Editing a nanobody against a bacterial MoaD/ThiS family protein

The target was a bacterial member of the MoaD/ThiS family, a group of small sulfur-carrier proteins with a ubiquitin-like fold. The site spanned several strands, the neighbouring loops and a short stretch of helix. The binder was a 122-residue nanobody, numbered sequentially rather than by an antibody scheme.

Target sequence: MVTVKIIFRGELTRWAGRREVEAELPTGSTIQALGKKLALLCGDSFAKHALTKAGSFQPHVAVFADGVHIGRLNGTQTVLTDGKVELMLLPTYEGG

Starting nanobody: DVQLVESGGGSVQAGGSLRLSCAASGRISDFLSVAWFRQAPGKEREFVVAISISRGRASYADSVKGRFTISVDNAKDTVYLQMNSLKPEDTAVYYCAANVLREDDDLIIEYWGLGTQVTVSS

Folding the sequences together gives this model.
């Protein structure tokens, strides 16, 4: 199992109802697998605003794995590596 | 604002080694991450490696795994990239970048250095 600490920022904190959660996923899981887990942990308000119906993150949700935007890695197919991984989720800057 | 200055680039023969430094003007312990990118002539900039400052975890591009090692010296506010077993395809300008969370508005700011040239001869 890999432990994932998810830290929410901005409006995501309100939608999730908390500043952070921890989740455990099977070894070899990707960021894409995390969306379904977060829907279960954080409830309908988070899922409605932050996820697609398929469980992927909406475009306005930026995901940083250990401080690195996942677009610089393998996107949603980025593998959650051994030990504990820290994700930060925050809204992208809109209107700019 | 944060300034990053890369150094340690140069020319080496294939199979050789170089150690790059990225000196930060601010306290590196306040950063989320520091990363190295590289850009070869005529190519897009590509990810090389990143390290989480608070966690000490590094993520390497497949092309450099086992050959490159990133490390952090918090006392000197400097990040190093040890490059071993260098190949001609490692020839590029290497850039240091840092991600810093601005708490006031929950924005991640990405700062970049100006780069240092690495040339690997066959």
């Amino acid at each position: 199992m890999v432990t994932v600490k998810i830290i929410f920022r901005g409006e995501l904190t309100r939608w999730a109802g908390r500043r952070e959660v921890e989740a455990e996923l099977p070894t070899g899981s990707t960021i894409q697998a995390l969306g379904k887990k977060l829907a279960l942990l954080c409830g309908d308000s988070f899922a409605k605003h932050a996820l697609t119906k398929a469980g992927s993150f909406q475009p306005h949700v930026a995901v940083f794995a250990d401080g690195v935007h996942i677009g610089r890695l393998n996107g949603t197919q980025t593998v959650l590596t051994d030990g504990k991984v820290e994700l930060m989720l925050l809204p992208t800057y809109e209107g700019g | 604002d944060v300034q990053l200055v890369e150094s340690g680039g140069g020319s080496v023969q294939a199979g050789g080694s170089l150690r790059l430094s990225c000196a930060a003007s601010g306290r590196i312990s306040d950063f989320l991450s520091v990363a190295w990118f590289r850009q070869a002539p005529g190519k897009e900039r590509e990810f090389v490696v990143a390290i989480s400052i608070s966690r000490g975890r590094a993520s390497y591009a497949d092309s450099v795994k086992g050959r490159f090692t990133i490390s952090v010296d918090n006392a000197k506010d400097t990040v190093y990239l040890q490059m071993n077993s260098l190949k001609p395809e490692d020839t590029a300008v290497y850039y240091c970048a840092a991600n810093v969370l601005r708490e006031d508005d929950d924005l991640i700011i990405e700062y970049w250095g100006l780069g240092t040239q690495v040339t690997v001869s066959s």

On the target, the strands contributed R9, F64, K84, V85, M88 and L90, the loops G10, D66 through H69 and T81, and the helix R72 and L73. Nothing was measured in a laboratory; structures and outcomes alike were computed predictions. Each step edited the incumbent, the best nanobody so far, and was compared with it.

1. The first step combined R55K in CDR2 with I108V in CDR3. R55 had formed a salt bridge with target E86, while I108 lay against target F64 and L90. With these installed, the nanobody was predicted to be a superior binder, and it became the incumbent. K55 switched its salt bridge to target D66 and hydrogen-bonded to the backbone of target K84; V108 kept both hydrophobic partners. The shorter lysine may have suited this nearer acid, although the two edits were not separated.

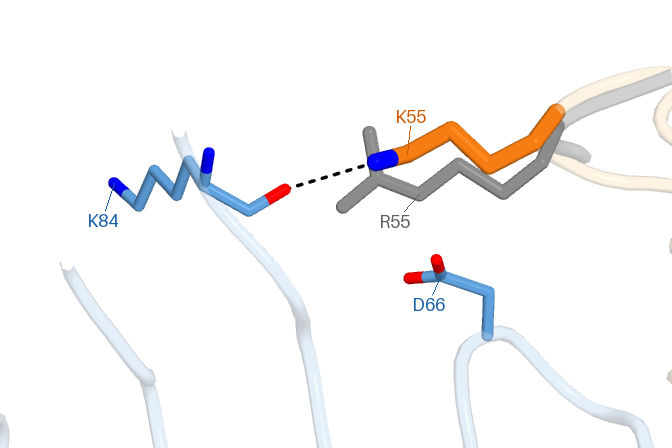
R55K beside target D66 and K84, with the old binder overlaid on the new pose, the old side chain gray, the new one orange and target residues blue. These views use one predicted model apiece and draw its polar contacts as dashes; some don't hold up in repeat predictions, and the text doesn't count them.

2. Next came S33T, L101I and D106R. In CDR1, S33 had hydrogen-bonded to the backbone of target G67. In CDR3, L101 rested on target M88, and D106 paired with target R9 and bonded to the G10 backbone. The variant was flagged as probably far looser than the incumbent. It had no reliable placement on the target. Putting an arginine against R9 plausibly turned attraction into repulsion, though either β-branched replacement could have contributed.

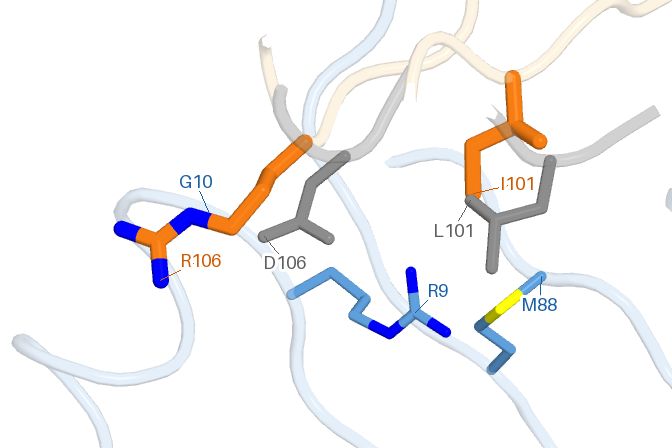
D106R and L101I with target R9, G10 and M88.

3. This step made A50L and S59F in CDR2, along with L101Y. A50 had only grazed target V68, S59 had brushed target L73, and L101 contacted target M88. The predicted interface became much weaker. No dependable pose emerged. All three side chains grew, so crowding was possible, but it could not be traced to any one position.

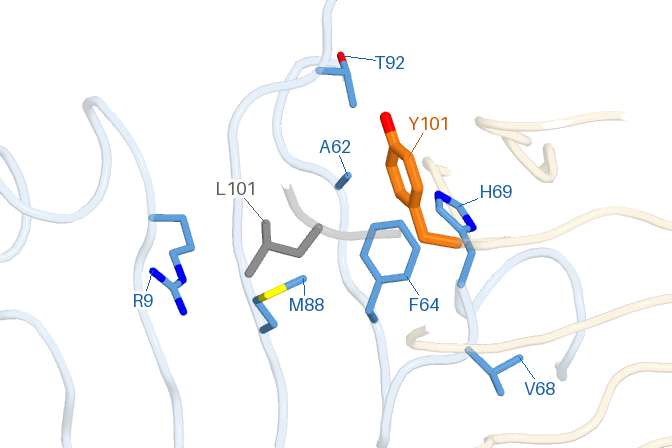
L101Y overlaid on the earlier pose, near target R9, F64 and M88.

4. S52T was paired with S59D. In CDR2, S52 had sat against target D66 and hydrogen-bonded to its backbone, while S59 just reached target L73. The computed outcome was strongly negative for binding. The complex could not be modelled with confidence. Threonine retains a hydroxyl, but its extra methyl may not have fitted so near the target backbone; a carboxylate beside a leucine was also an unpromising match.

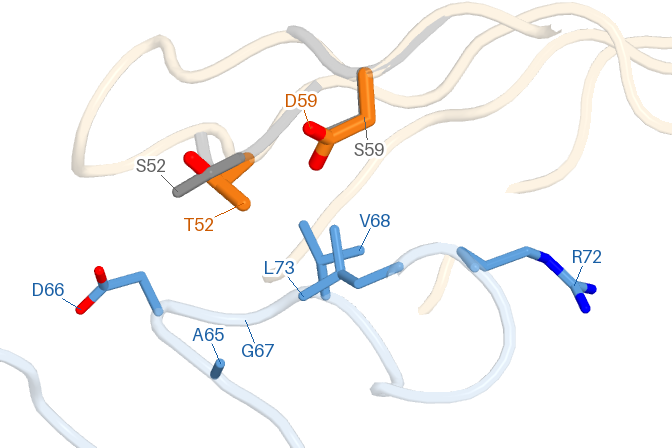
S52T and S59D overlaid on the earlier pose, near target D66, V68 and L73.

5. K55Y and L101W introduced aromatic rings in place of the lysine that engaged target D66 and K84 and the leucine on target M88. The result was predicted to be a far inferior binder. Its position on the target was unresolved. Tyrosine could not sustain the salt bridge, and tryptophan may have been too large for the space by M88.

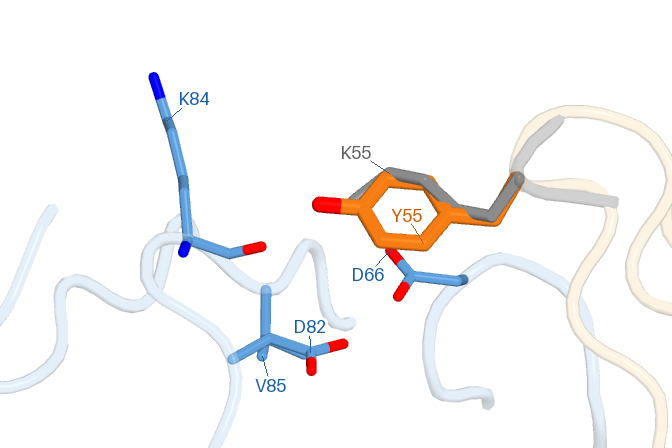
K55Y overlaid on the earlier pose, near target D66, D82 and K84.

6. Three edits followed: K55R, L101F and E110K. K55 had paired with target D66, L101 touched target M88, and E110 in CDR3 formed a salt bridge with target R72. Binding was expected to be far looser than the incumbent's. No convincing arrangement was found. Since the starting design had accommodated R55, the charge reversal facing R72 was the more obvious suspect.

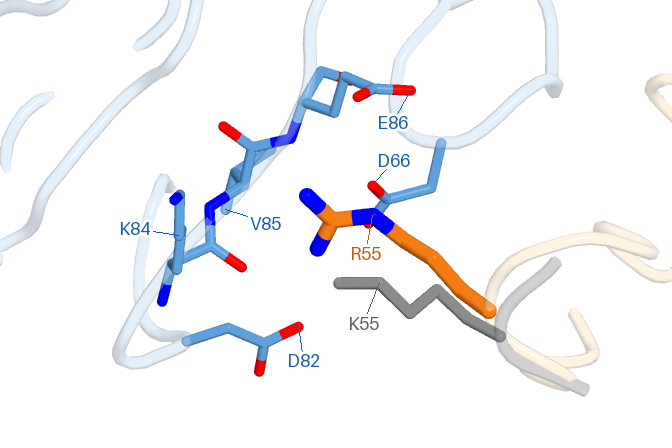
K55R overlaid on the earlier pose, near target D66, K84 and E86.

7. This step combined S54N, K55Y and V108F. S54 in CDR2 had skimmed target D66, K55 was salt-bridged to that residue, and V108 contacted target F64 and L90. Under these edits the modelled interface became weaker. N54 had no consistent partner, Y55 hydrogen-bonded to target E86 instead, and F108 kept F64 but lost L90. Giving up the ion pair and part of the hydrophobic contact probably outweighed the new bond.

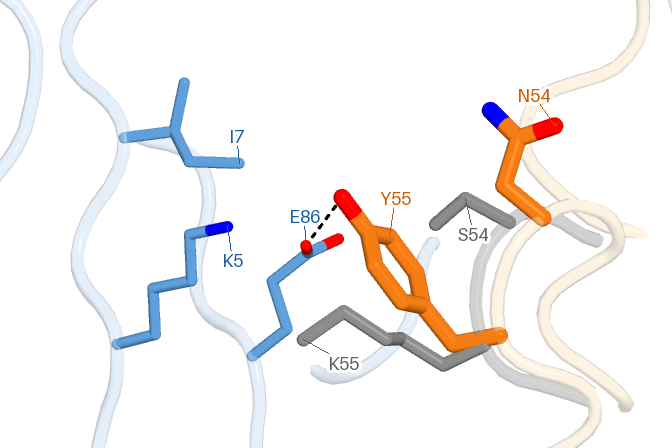
K55Y and S54N with target K5, I7 and E86, the old binder overlaid on the new pose.

8. V34I in CDR1 accompanied L107E in CDR3. V34 had made no persistent contact with the target, and L107 only brushed target L90. The computed outcome was positive for binding, and both edits were carried forward. I34 still had no target partner, E107 still only brushed L90, and binder L32 lost its contact with target M88. These contacts did not explain the gain.

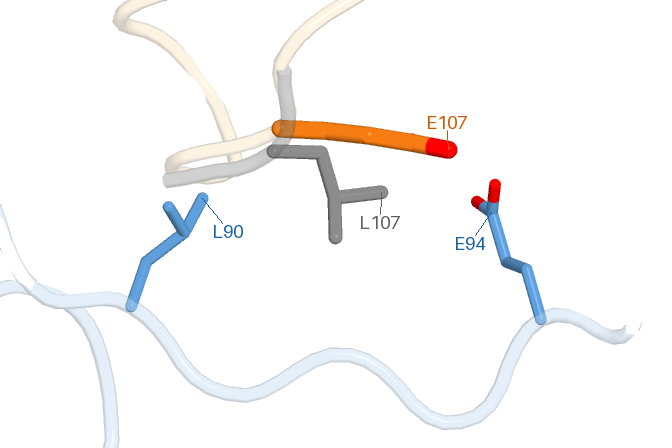
L107E with target L90 and E94.

9. E107L restored the earlier leucine at the margin of target L90, and E110D shortened the acid that had paired with target R72. This was predicted to be a much poorer binder. It lacked a trustworthy pose. Because L107 had been compatible with earlier complexes, I suspected the aspartate, which kept the charge but may have lacked the reach.

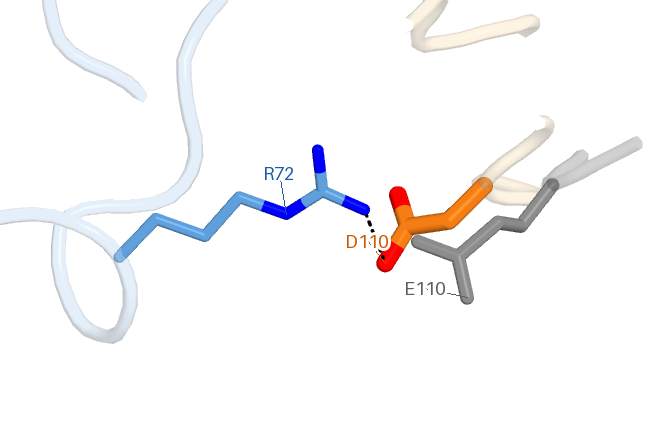
E110D with target R72.

10. L32R and S54T came next. L32 in CDR1 had lain against target G67, and S54 lightly touched target D66. The pair was flagged as probably much looser than the incumbent. The nanobody could not be placed reliably. A long, charged arginine may have been hard to accommodate where leucine had met the target loop, but the threonine's role remained unknown.

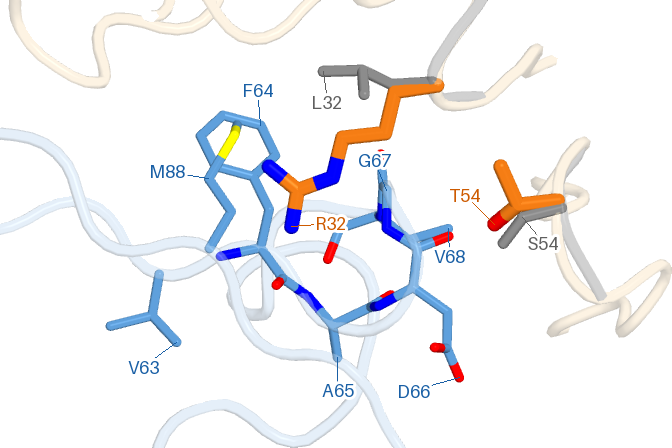
L32R and S54T overlaid on the earlier pose, near target F64, D66 and G67.

11. R57K and E110Q altered the salt bridges from R57 in CDR2 to target D66 and from E110 to target R72. The interface was predicted to weaken greatly. No clear binding mode remained. Glutamine kept glutamate's length without its charge, while lysine kept arginine's charge without its broad hydrogen-bonding group; either loss might have mattered.

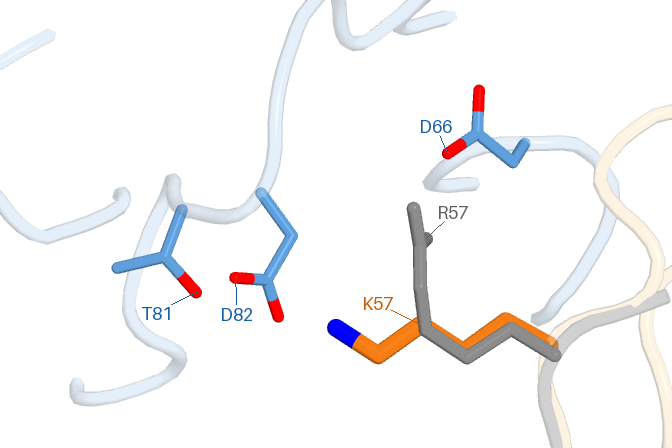
R57K overlaid on the earlier pose, near target D66, T81 and D82.

12. This step made D30S in CDR1 with N99D and L101F in CDR3. D30 had no regular target contact, N99 grazed target F64, and L101 rested on target M88. The computed effect on binding was positive, and this variant became the incumbent. S30 stayed clear of the target, D99 formed a salt bridge with target R72, and F101 lay against both M88 and target R9. Binder E103 and D106 lost their salt bridges to R9. Another acid at R72 and a ring against the arginine plausibly more than compensated, although no edit was tested alone. This also made L101F a less likely sole cause of the result in step 6.

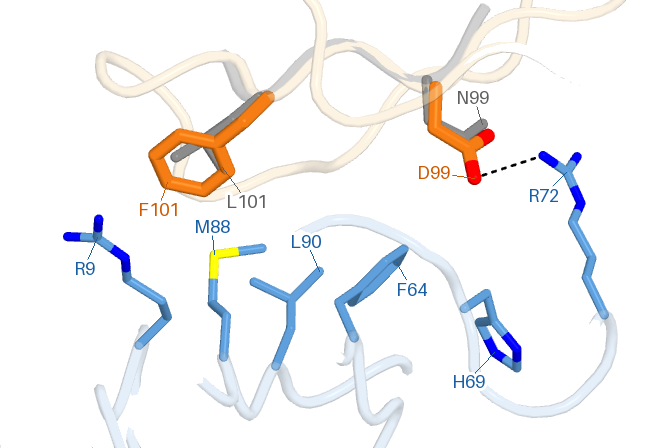
L101F and N99D with target R9, F64, R72 and M88.

13. L32T was combined with R57K. L32 by then contacted target F64 as well as G67, and R57 still paired with target D66. The edited nanobody was predicted to be a far inferior binder. Its pose was uncertain. Threonine offered less hydrophobic surface to F64, and R57K had now appeared in two large setbacks, which suggested a preference for arginine without establishing it.

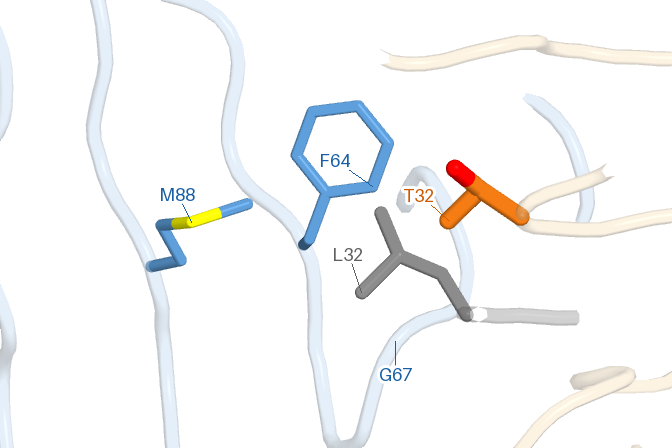
L32T with target F64, G67 and M88.

14. S52H and A97W enlarged two small residues: S52, bonded to the backbone of target D66, and A97 at the base of CDR3, which had no lasting target contact. The prediction was for much looser binding. No credible complex resulted. Histidine may have crowded the D66 loop, while tryptophan could have disturbed the nanobody's own packing.

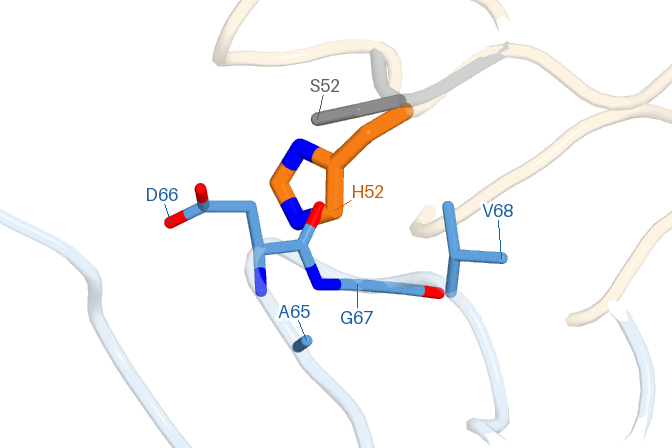
S52H overlaid on the earlier pose, near target D66, G67 and V68.

15. S52M and D99Q replaced the serine at target D66 and the aspartate paired with target R72. Under these edits the computed interface became far weaker. The binding geometry was left undefined. Methionine added bulk and removed the hydroxyl, and glutamine gave up the charge. Neutral N99 had been tolerated earlier, so charge loss alone seemed an incomplete explanation.

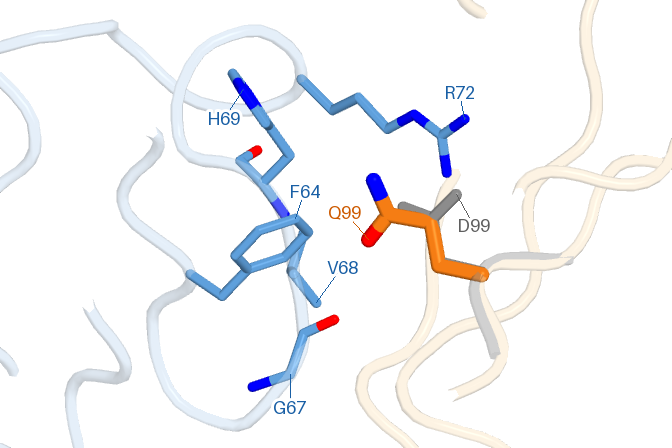
D99Q overlaid on the earlier pose, near target F64, H69 and R72.

16. S54R was made together with E110Y. S54 had been in slight contact with target D66, and E110 was salt-bridged to target R72. The computed outcome was sharply negative for binding. There was no well-supported pose from which to read contacts. Loss of the glutamate again offered a likely reason, and an arginine near D66 did not appear to make up for it.

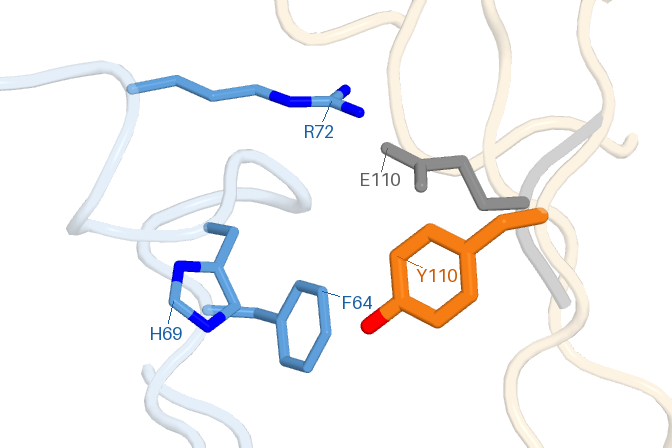
E110Y overlaid on the earlier pose, near target F64, H69 and R72.

17. This step paired S52G with D106Y. S52 had hydrogen-bonded to the backbone of target D66; D106 had done the same at target G10 while lying against target R9. The variant was predicted to be an inferior binder. G52 only skimmed D66 and target V68, and Y106 touched G10 but no longer R9. Both backbone hydrogen bonds were gone, probably costing more than was gained by new contacts from binder A50 to V68 and binder K55 to target E86.

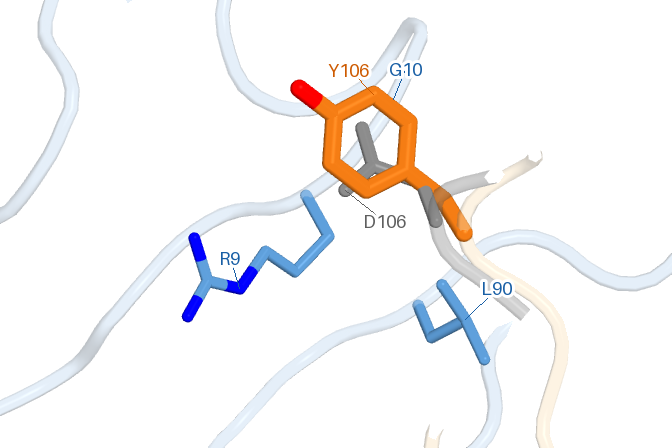
D106Y with target R9, G10 and L90.

18. D99L, F101L and V108L put leucines into CDR3. D99 had paired with target R72, F101 covered target R9 and M88, and V108 met target F64 and L90. The set was flagged as probably far looser than the incumbent. The nanobody had no settled position. L101 had been workable before, but here it came with a lost salt bridge and a reshaped side chain at 108, and the effects may have compounded.

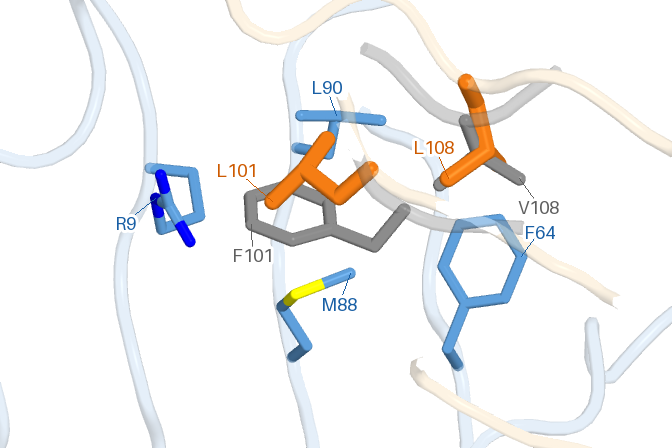
V108L and F101L with target R9, F64, M88 and L90.

The best design overall came from step 12 and carried D30S, V34I, R55K, N99D, L101F, L107E and I108V. It was predicted to bind far better than the starting nanobody, with moderate confidence in the modelled interface.

Final nanobody: DVQLVESGGGSVQAGGSLRLSCAASGRISSFLSIAWFRQAPGKEREFVVAISISKGRASYADSVKGRFTISVDNAKDTVYLQMNSLKPEDTAVYYCAADVFREDDDEVIEYWGLGTQVTVSS

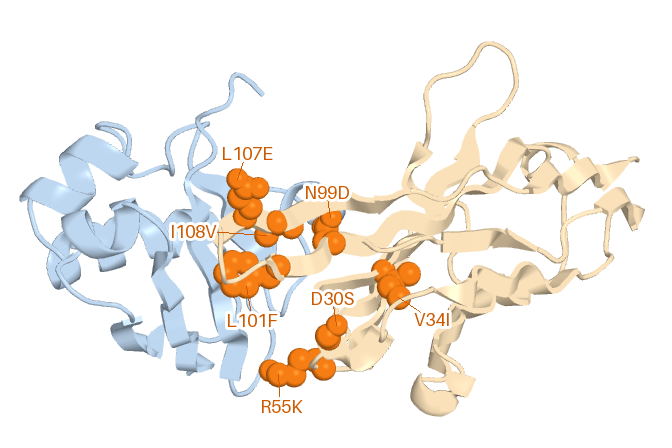
The final complex, with the target pale blue, the binder pale orange and side chains differing from the start shown as orange spheres.

The predictions favored complementary charges at two target residues. Target R72 took the acids D99 and E110, with the binder's framework F37 and F47 lying against it. Target D66 took the bases K55 and R57. The target's hydrophobic patch of F64, M88 and L90 suited binder L32, a compact V108 and a phenylalanine at 101 that also reached target R9. Small polar binder residues supplied hydrogen bonds to the target backbone: S33 at G67, S52 at D66 and D106 at G10.

The predictions argued against replacing binder E110, even with aspartate, against enlarging S52 or removing its hydroxyl, and against a positive charge at binder 106, facing target R9. They also favored keeping binder L32 and R57. Because every step changed several residues, these preferences remained inferences from combinations of edits.